Recognition of a Fis family transcriptional regulator by a minibinder

A tryptophan on a β-strand was the landmark of this site on a Fis family transcriptional regulator from Halomonas kenyensis. Flanking helices added a mixture of charged, polar and aliphatic side chains. All structures and binding outcomes described here were computed, and none has been checked by experiment.

Target sequence: MIAKKERGKMERRLSAALTHACEQAKLLLPGFCWLTHEVDYQRFPESLVVTWVFDTHPNLANALKGDGRRQVADLTAEALAAAGLDVGDASRHLDFDSEEACEREHGGNWQRRLRSNSTRH

Starting binder, 93 residues: SKELKEILKEIIKIAKDVVKNLKEGKDFKQSPEENKLFKKLRKEGKKDPKLVEEHKKIFEKLVKKIQKSDLSKMSEDSYIQVNSFKERLTSAV

Backbone model:
């Protein structure tokens, strides 16, 4: 849990750091499109999830082959550290998705898809 | 290309409206064309990457303006709409 007056600063730091990670990923990962994060500051940092979105499932699958998932976890951990946050195992804070899946399952509506991925408690 | 220029102009207009609404404290409603515009930008941008690069500075400026707002105080629906738009804007160029 993080104090209410600290939440704004943390959100700005996370956003800036993840912007940098996004720029790196565009150079490194074929098919990478964008990333987004979601967090409940009442369950911080355990609730933090960074979703990495690729254009197609084949490109997502290729990105995760071999050391690919660990490479993405390292990029995520580096971004979170730049924001002043050490989450331990960054792989627990990752999710992966694709524009192809969103088109098929939600007609390309990311706001609806992202809302459906939110906690249901 | 002419289509790509129009797509970029429309996204910039939406981004400026988002910035204006944030400053005025208004409720956010997703533009119905937003997701289609980013999809078109990815397709058309591959055909003319230099034109996309020319718009990097204005996109970065708009992203920074959105980031100045305190997104952590928003409702979940507003946060999803504004944050997802900002992050797609970040990655578009």
């Amino acid at each position: 849990m993080i104090a209410k007056k600290e939440r704004g600063k943390m959100e700005r730091r996370l956003s800036a750091a993840l912007t940098h990670a996004c720029e790196q990923a565009k150079l490194l990962l074929p098919g990478f499109c964008w990333l987004t994060h979601e967090v409940d500051y009442q369950r911080f940092p355990e609730s933090l999830v960074v979703t990495w979105v690729f254009d197609t499932h084949p490109n997502l699958a290729n990105a995760l082959k071999g050391d690919g998932r660990r490479q993405v976890a390292d990029l995520t951990a580096e971004a979170l550290a730049a924001a002043g946050l050490d989450v331990g195992d960054a792989s627990r804070h990752l999710d992966f998705d694709s524009e192809e899946a969103c088109e098929r399952e939600h007609g390309g509506n990311w706001q609806r898809r992202l809302r459906s991925n939110s906690t249901r408690h | 290309s002419k289509e790509l220029k129009e797509i970029l102009k429309e996204i910039i207009k939406i981004a400026k409206d988002v910035v204006k609404n944030l400053k005025e404290g208004k409720d956010f409603k997703q533009s119905p064309e937003e997701n289609k515009l980013f999809k078109k930008l990815r397709k058309e941008g591959k055909k003319d990457p230099k034109l996309v690069e020319e718009h990097k500075k204005i996109f970065e400026k708009l992203v920074k303006k959105i980031q100045k707002s305190d997104l952590s105080k928003m409702s979940e629906d507003s946060y999803i709409q504004v944050n997802s738009f900002k992050e797609r804007l970040t990655s578009a160029v």

The binder's fourth helix lay along the target strand running from Trp34 to His37, while its second helix faced the target's Glu99, Gly108 and Gln111. Each mutant of the binder was compared with the parent sequence, meaning the best design up to that point.

1. Swapping lysine 29 to glutamate and glutamine 30 to lysine left predicted binding about the same. Neither residue at loop position 29 had a lasting hold on the target. Gln30 had hydrogen-bonded to the target's Gln111 and Lys30 did not, so that bond appeared dispensable. The parent sequence stayed.

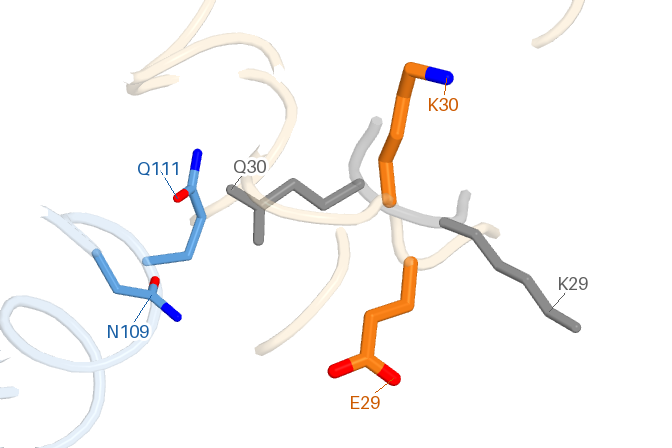
Lysine 29 to glutamate and glutamine 30 to lysine near target Asn109 and Gln111, with old side chains gray, new ones orange and target residues blue. The close-ups each come from a single predicted structure, whose polar contacts are dashed; the text follows the consensus of the predictions, so the two can differ.

2. Asparagine 35 to aspartate, in the second helix, gave a poorer predicted binder and was dropped. Both side chains rested against the target's Gly108, but only asparagine hydrogen-bonded to its Gln111. Aspartate trades the amide's hydrogen-bond donor for a negative charge, probably a poor fit near the target's Glu99 and Glu103.

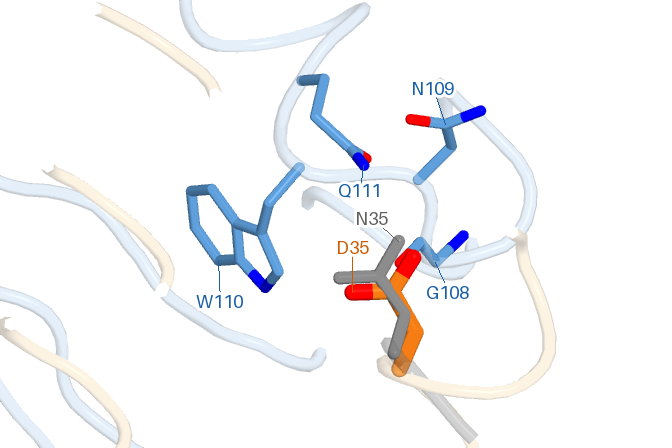
Asparagine 35 to aspartate, with target Gly108, Asn109, Trp110 and Gln111.

3. With glutamate 60 to lysine, in the third helix, the prediction was essentially unchanged. The glutamate had no regular partner, whereas the lysine formed a salt bridge with the target's Glu23. Meanwhile the binder's Glu87 lost hydrogen bonds to the target strand, possibly offsetting the gain. The swap was not adopted here.

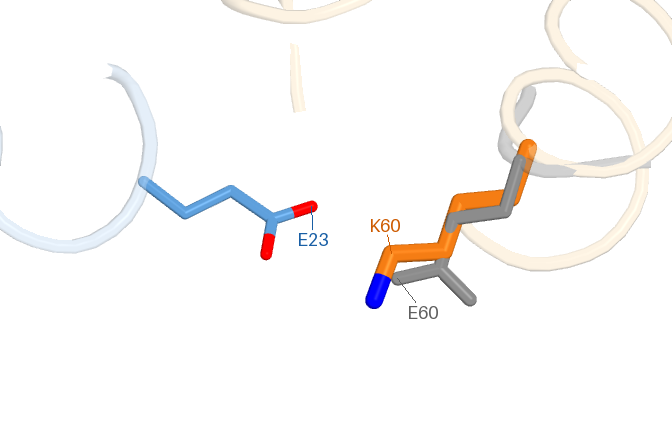
Glutamate 60 to lysine, with target Glu23.

4. A much poorer predicted binder came from glutamine 30 to methionine with lysine 39 to glutamine. Met30 only grazed the target's Gln111, and position 39, in the second helix, exchanged a salt bridge to the target's Glu103 for a hydrogen bond to its Glu99. The binder's Asn35 and Glu87 also lost contacts. Neither swap could be blamed individually, and both were discarded.

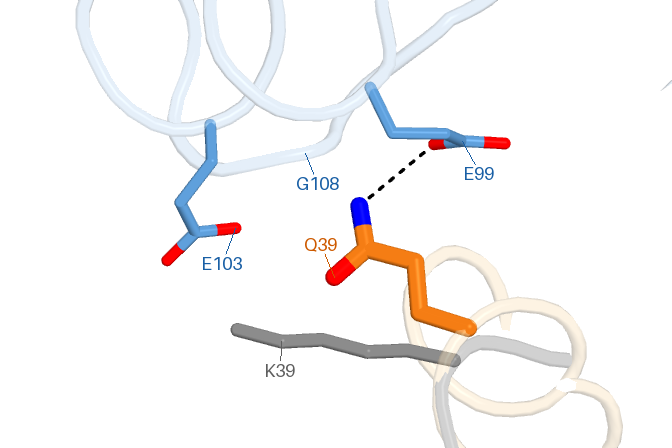
Lysine 39 to glutamine, with target Glu99, Glu103 and Gly108.

5. Arginine 42 to alanine made the design a poorer predicted binder, so arginine stayed. From the second helix it had lain against the target's Cys33 and paired with its Glu99, and alanine reached neither. The binder's Arg88 took over the salt bridge, which suggested that Arg42 contributed through its length as well as its charge.

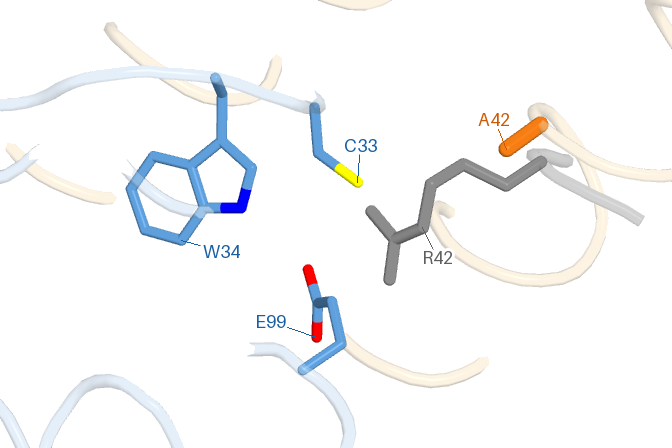
Arginine 42 to alanine, with target Cys33, Trp34 and Glu99.

6. The mutant combining asparagine 35 to histidine and valine 93 to aspartate was a far poorer predicted binder and was rejected. His35 still touched the target's Gly108 but, like aspartate before it, missed the hydrogen bond to Gln111. At the binder's C-terminus, a backbone hydrogen bond to the target's Lys26 became a salt bridge. Losing asparagine was a plausible cause, although the swaps were not separated.

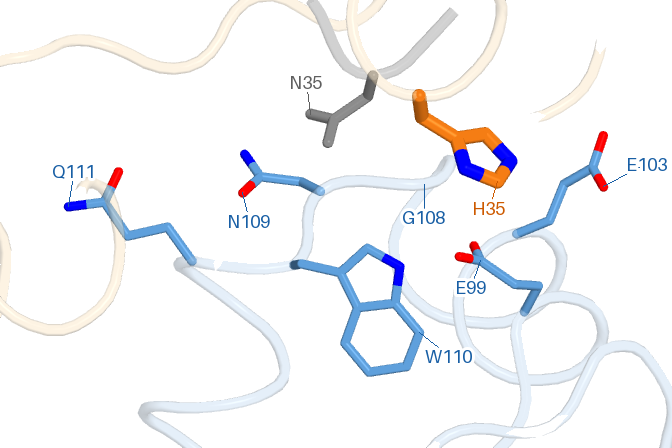
Asparagine 35 to histidine, with target Glu99, Glu103 and Gly108 through Gln111.

7. Lysine 39 to isoleucine, together with glutamate 60 to lysine, produced a better predicted binder, which became the parent sequence. Ile39 gave up the salt bridge to the target's Glu103 and settled against its Glu99, whose methylene groups offer some nonpolar surface. The binder's Leu71 also met the target's Glu11. Lys60 held no stable contact this time and had been neutral alone, so isoleucine was the likelier contributor, though it was never tried by itself.

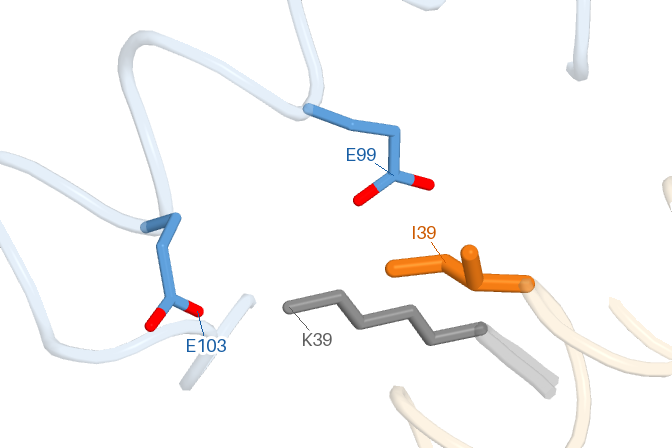
Lysine 39 to isoleucine, with target Glu99 and Glu103.

8. Proline 32 to leucine yielded a much poorer predicted binder and was abandoned. The proline, early in the second helix, had merely brushed the target's Asn109, and the mutant could not be placed reliably on the target. So light a contact did not explain the loss. Proline's rigid ring may have set the start of the helix, or leucine may have been too large.

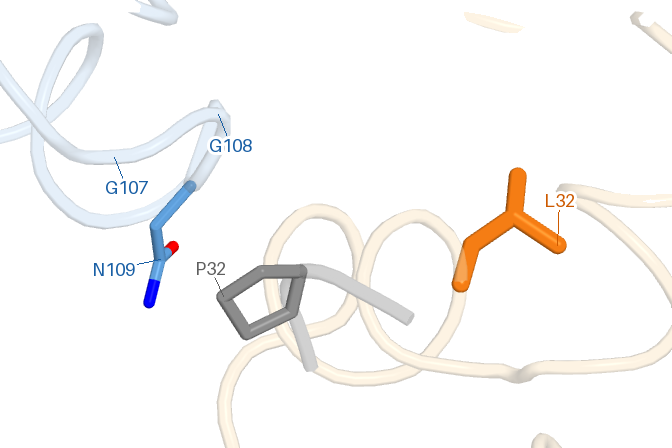
Proline 32 to leucine, laid onto the earlier design's pose, with target Gly107, Gly108 and Asn109.

9. Pairing proline 32 to leucine with glutamine 67 to phenylalanine also gave a far poorer predicted binder, again with an uncertain binding mode. Gln67, in the third helix, had skimmed the target's Glu11, Arg12 and Ser15. Since Leu32 alone had been as disruptive, little could be learned about phenylalanine. Neither swap was kept.

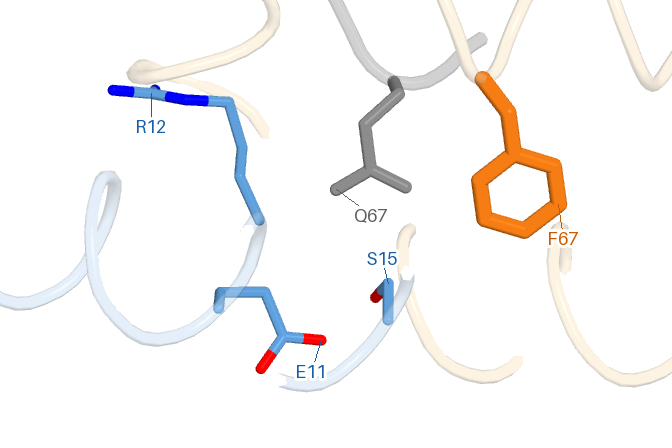
Glutamine 67 to phenylalanine, with target Glu11, Arg12 and Ser15.

10. Glutamate 87 to tyrosine, in the fourth helix, made a better predicted binder and was carried forward. The glutamate had hydrogen-bonded to the target's Thr36 and His37. Tyrosine preserved a bond to His37 and fitted against Leu18, Thr19, Leu35, Thr36 and His37, spanning the groove between a target helix and the strand. Covering this partly nonpolar surface with a ring probably accounted for the gain. The binder's Gln67 also acquired a hydrogen bond to Thr19.

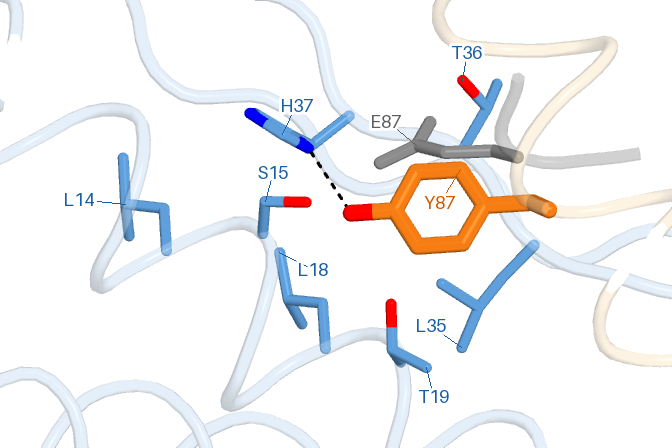
Glutamate 87 to tyrosine, with target Leu18, Thr19, Leu35, Thr36 and His37.

11. Next door, lysine 86 to leucine made no appreciable difference to predicted binding. Lysine had hydrogen-bonded to the target's Ser15, which leucine scarcely reached. That bond seemed to be worth little, perhaps because water competes for it. The parent sequence was retained.

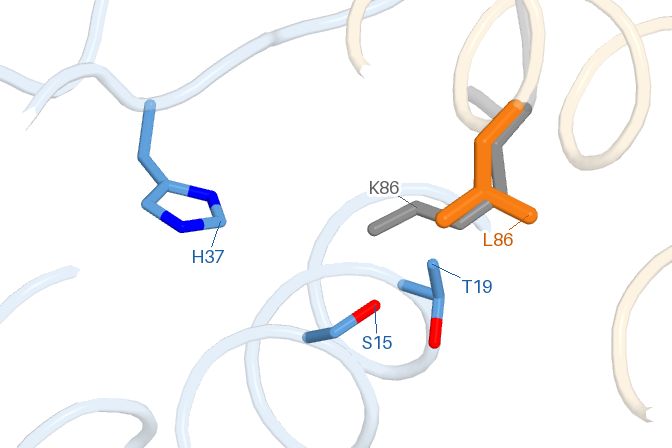
Lysine 86 to leucine, with target Ser15, Thr19 and His37.

12. Tyrosine 87 to tryptophan gave a comparable predicted binder. The indole covered the same groove, kept the hydrogen bond to the target's His37 and extended to its Ser15, while the binder's Gln67 and Asn83 lost hydrogen bonds. Either aromatic ring apparently served, and tyrosine remained.

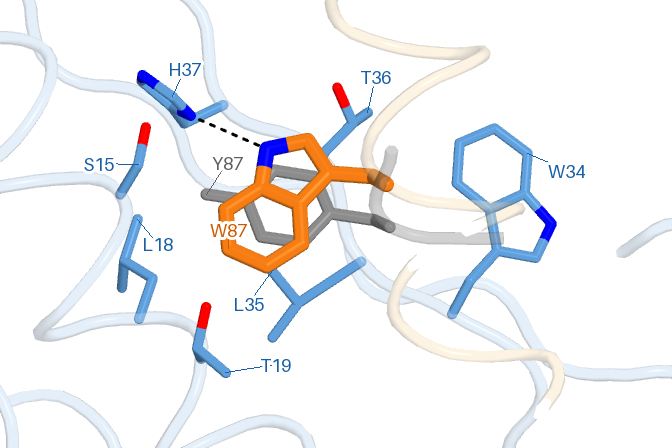
Tyrosine 87 to tryptophan, with target Ser15, Leu18, Thr19 and Trp34 through His37.

13. Predicted binding held level with glutamine 81 to methionine, also in the fourth helix. Both side chains leaned on the target's Gln111, suggesting that their similar length counted for more than their polarity. The swap was not taken up.

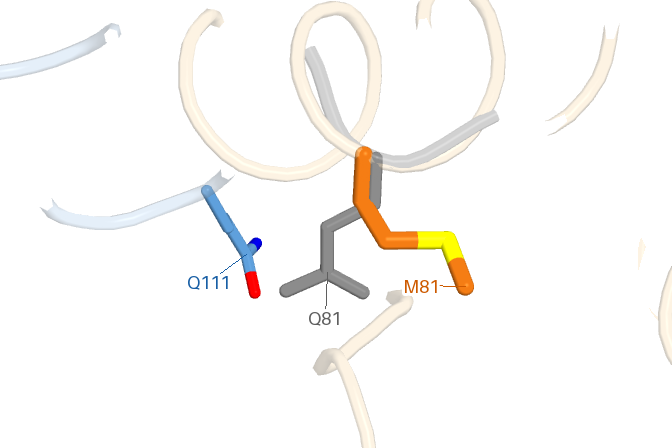
Glutamine 81 to methionine, with target Gln111.

14. The lysine 68 to arginine mutant was neither a better nor a poorer predicted binder. This third-helix lysine had been in marginal contact with the target's Arg12, and arginine found no persistent partner. A conservative swap at the fringe had little to alter, and lysine stayed.

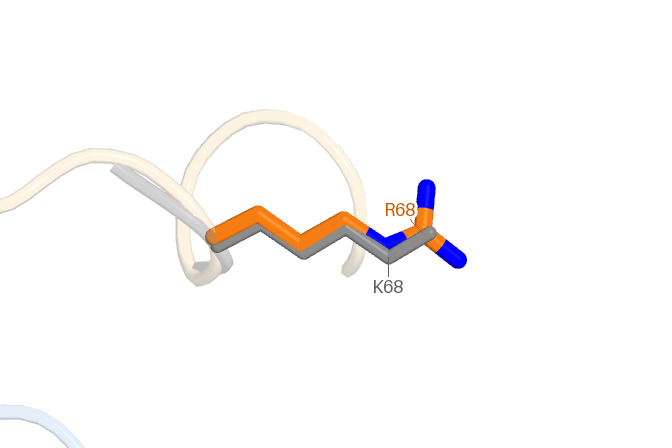
Lysine 68 to arginine, with no target residue close enough to be drawn.

15. Tyrosine 79 to glutamate resulted in a poorer predicted binder and was discarded. From the fourth helix, tyrosine had lain against the target's Glu11 and hydrogen-bonded to both Glu11 and His37. Glutamate kept none of this, and the binder's Ser72 lost contact with the target's Glu11 and Tyr41. A shorter, negative side chain was presumably unwelcome near the target's Glu11 and Glu38.

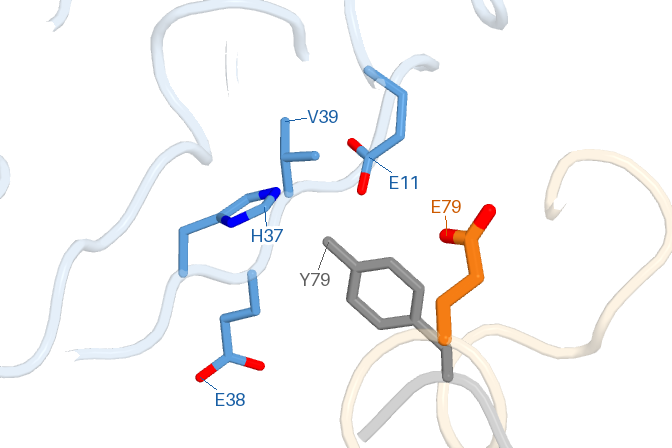
Tyrosine 79 to glutamate, with target Glu11, His37, Glu38 and Val39.

16. Asparagine 83 to histidine with tyrosine 87 to glutamate gave a much poorer predicted binder, and neither was kept. His83, in the fourth helix, held the backbone of the target's His37 but lost asparagine's bond to the side chain. Glu87 withdrew from the target's Leu18, Thr19 and Leu35 and brought its charge close to Glu11. Undoing the earlier aromatic swap probably explained part of the loss, while histidine's share remained unknown.

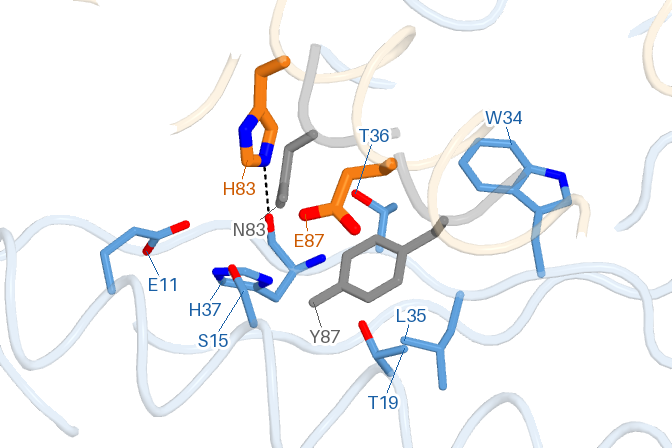
Asparagine 83 to histidine and tyrosine 87 to glutamate, with target Glu11, Thr19 and Trp34 through His37.

17. Arginine 88 to lysine with valine 93 to serine left predicted binding much as it was. Lysine, like arginine, lay against the target's Trp34, as a long cationic side chain often does with an indole. Ser93 lost the backbone hydrogen bond to the target's Lys26 at no evident cost. The parent sequence stood.

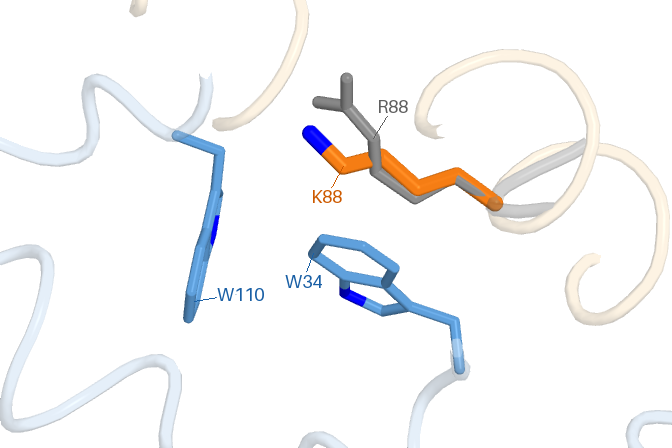
Arginine 88 to lysine, with target Trp34 and Trp110.

The best design overall was mutant 10, carrying lysine 39 to isoleucine, glutamate 60 to lysine and glutamate 87 to tyrosine. It was a far better predicted binder than the starting design, with a confidently modeled interface.

Final binder: SKELKEILKEIIKIAKDVVKNLKEGKDFKQSPEENKLFIKLRKEGKKDPKLVEEHKKIFKKLVKKIQKSDLSKMSEDSYIQVNSFKYRLTSAV

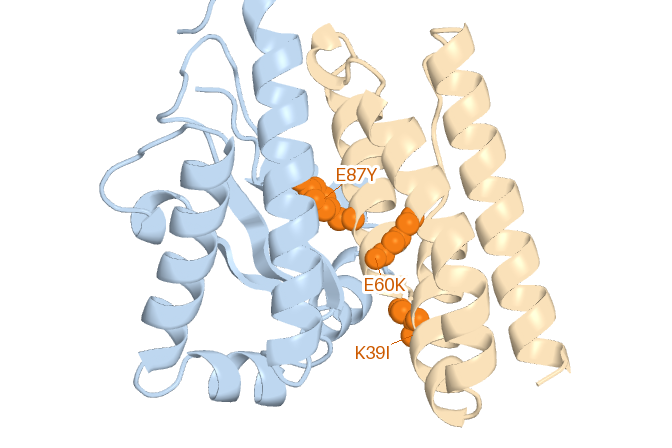
The final complex, with the target pale blue, the binder pale orange and the side chains that differ from the start as orange spheres.

The predictions favored an interface carried by the binder's fourth helix, with tyrosine or tryptophan at 87 filling the groove beside the target's Leu18 and Leu35, and tyrosine at 79 joining the target's Glu11 and His37. Around these, the binder's Ile80 met the target's Leu114, Asn83 bonded to the strand, and arginine or lysine at 88 covered Trp34. In the second helix, the predictions favored proline at 32, the neutral amide of asparagine at 35 (finally bonded to the target's Glu99), a long arginine at 42 and probably a nonpolar isoleucine at 39. They argued against acidic side chains at 35, 79 and 87, leucine at 32 and alanine at 42, whereas the single swaps at 60, 68, 81 and 86 made little difference.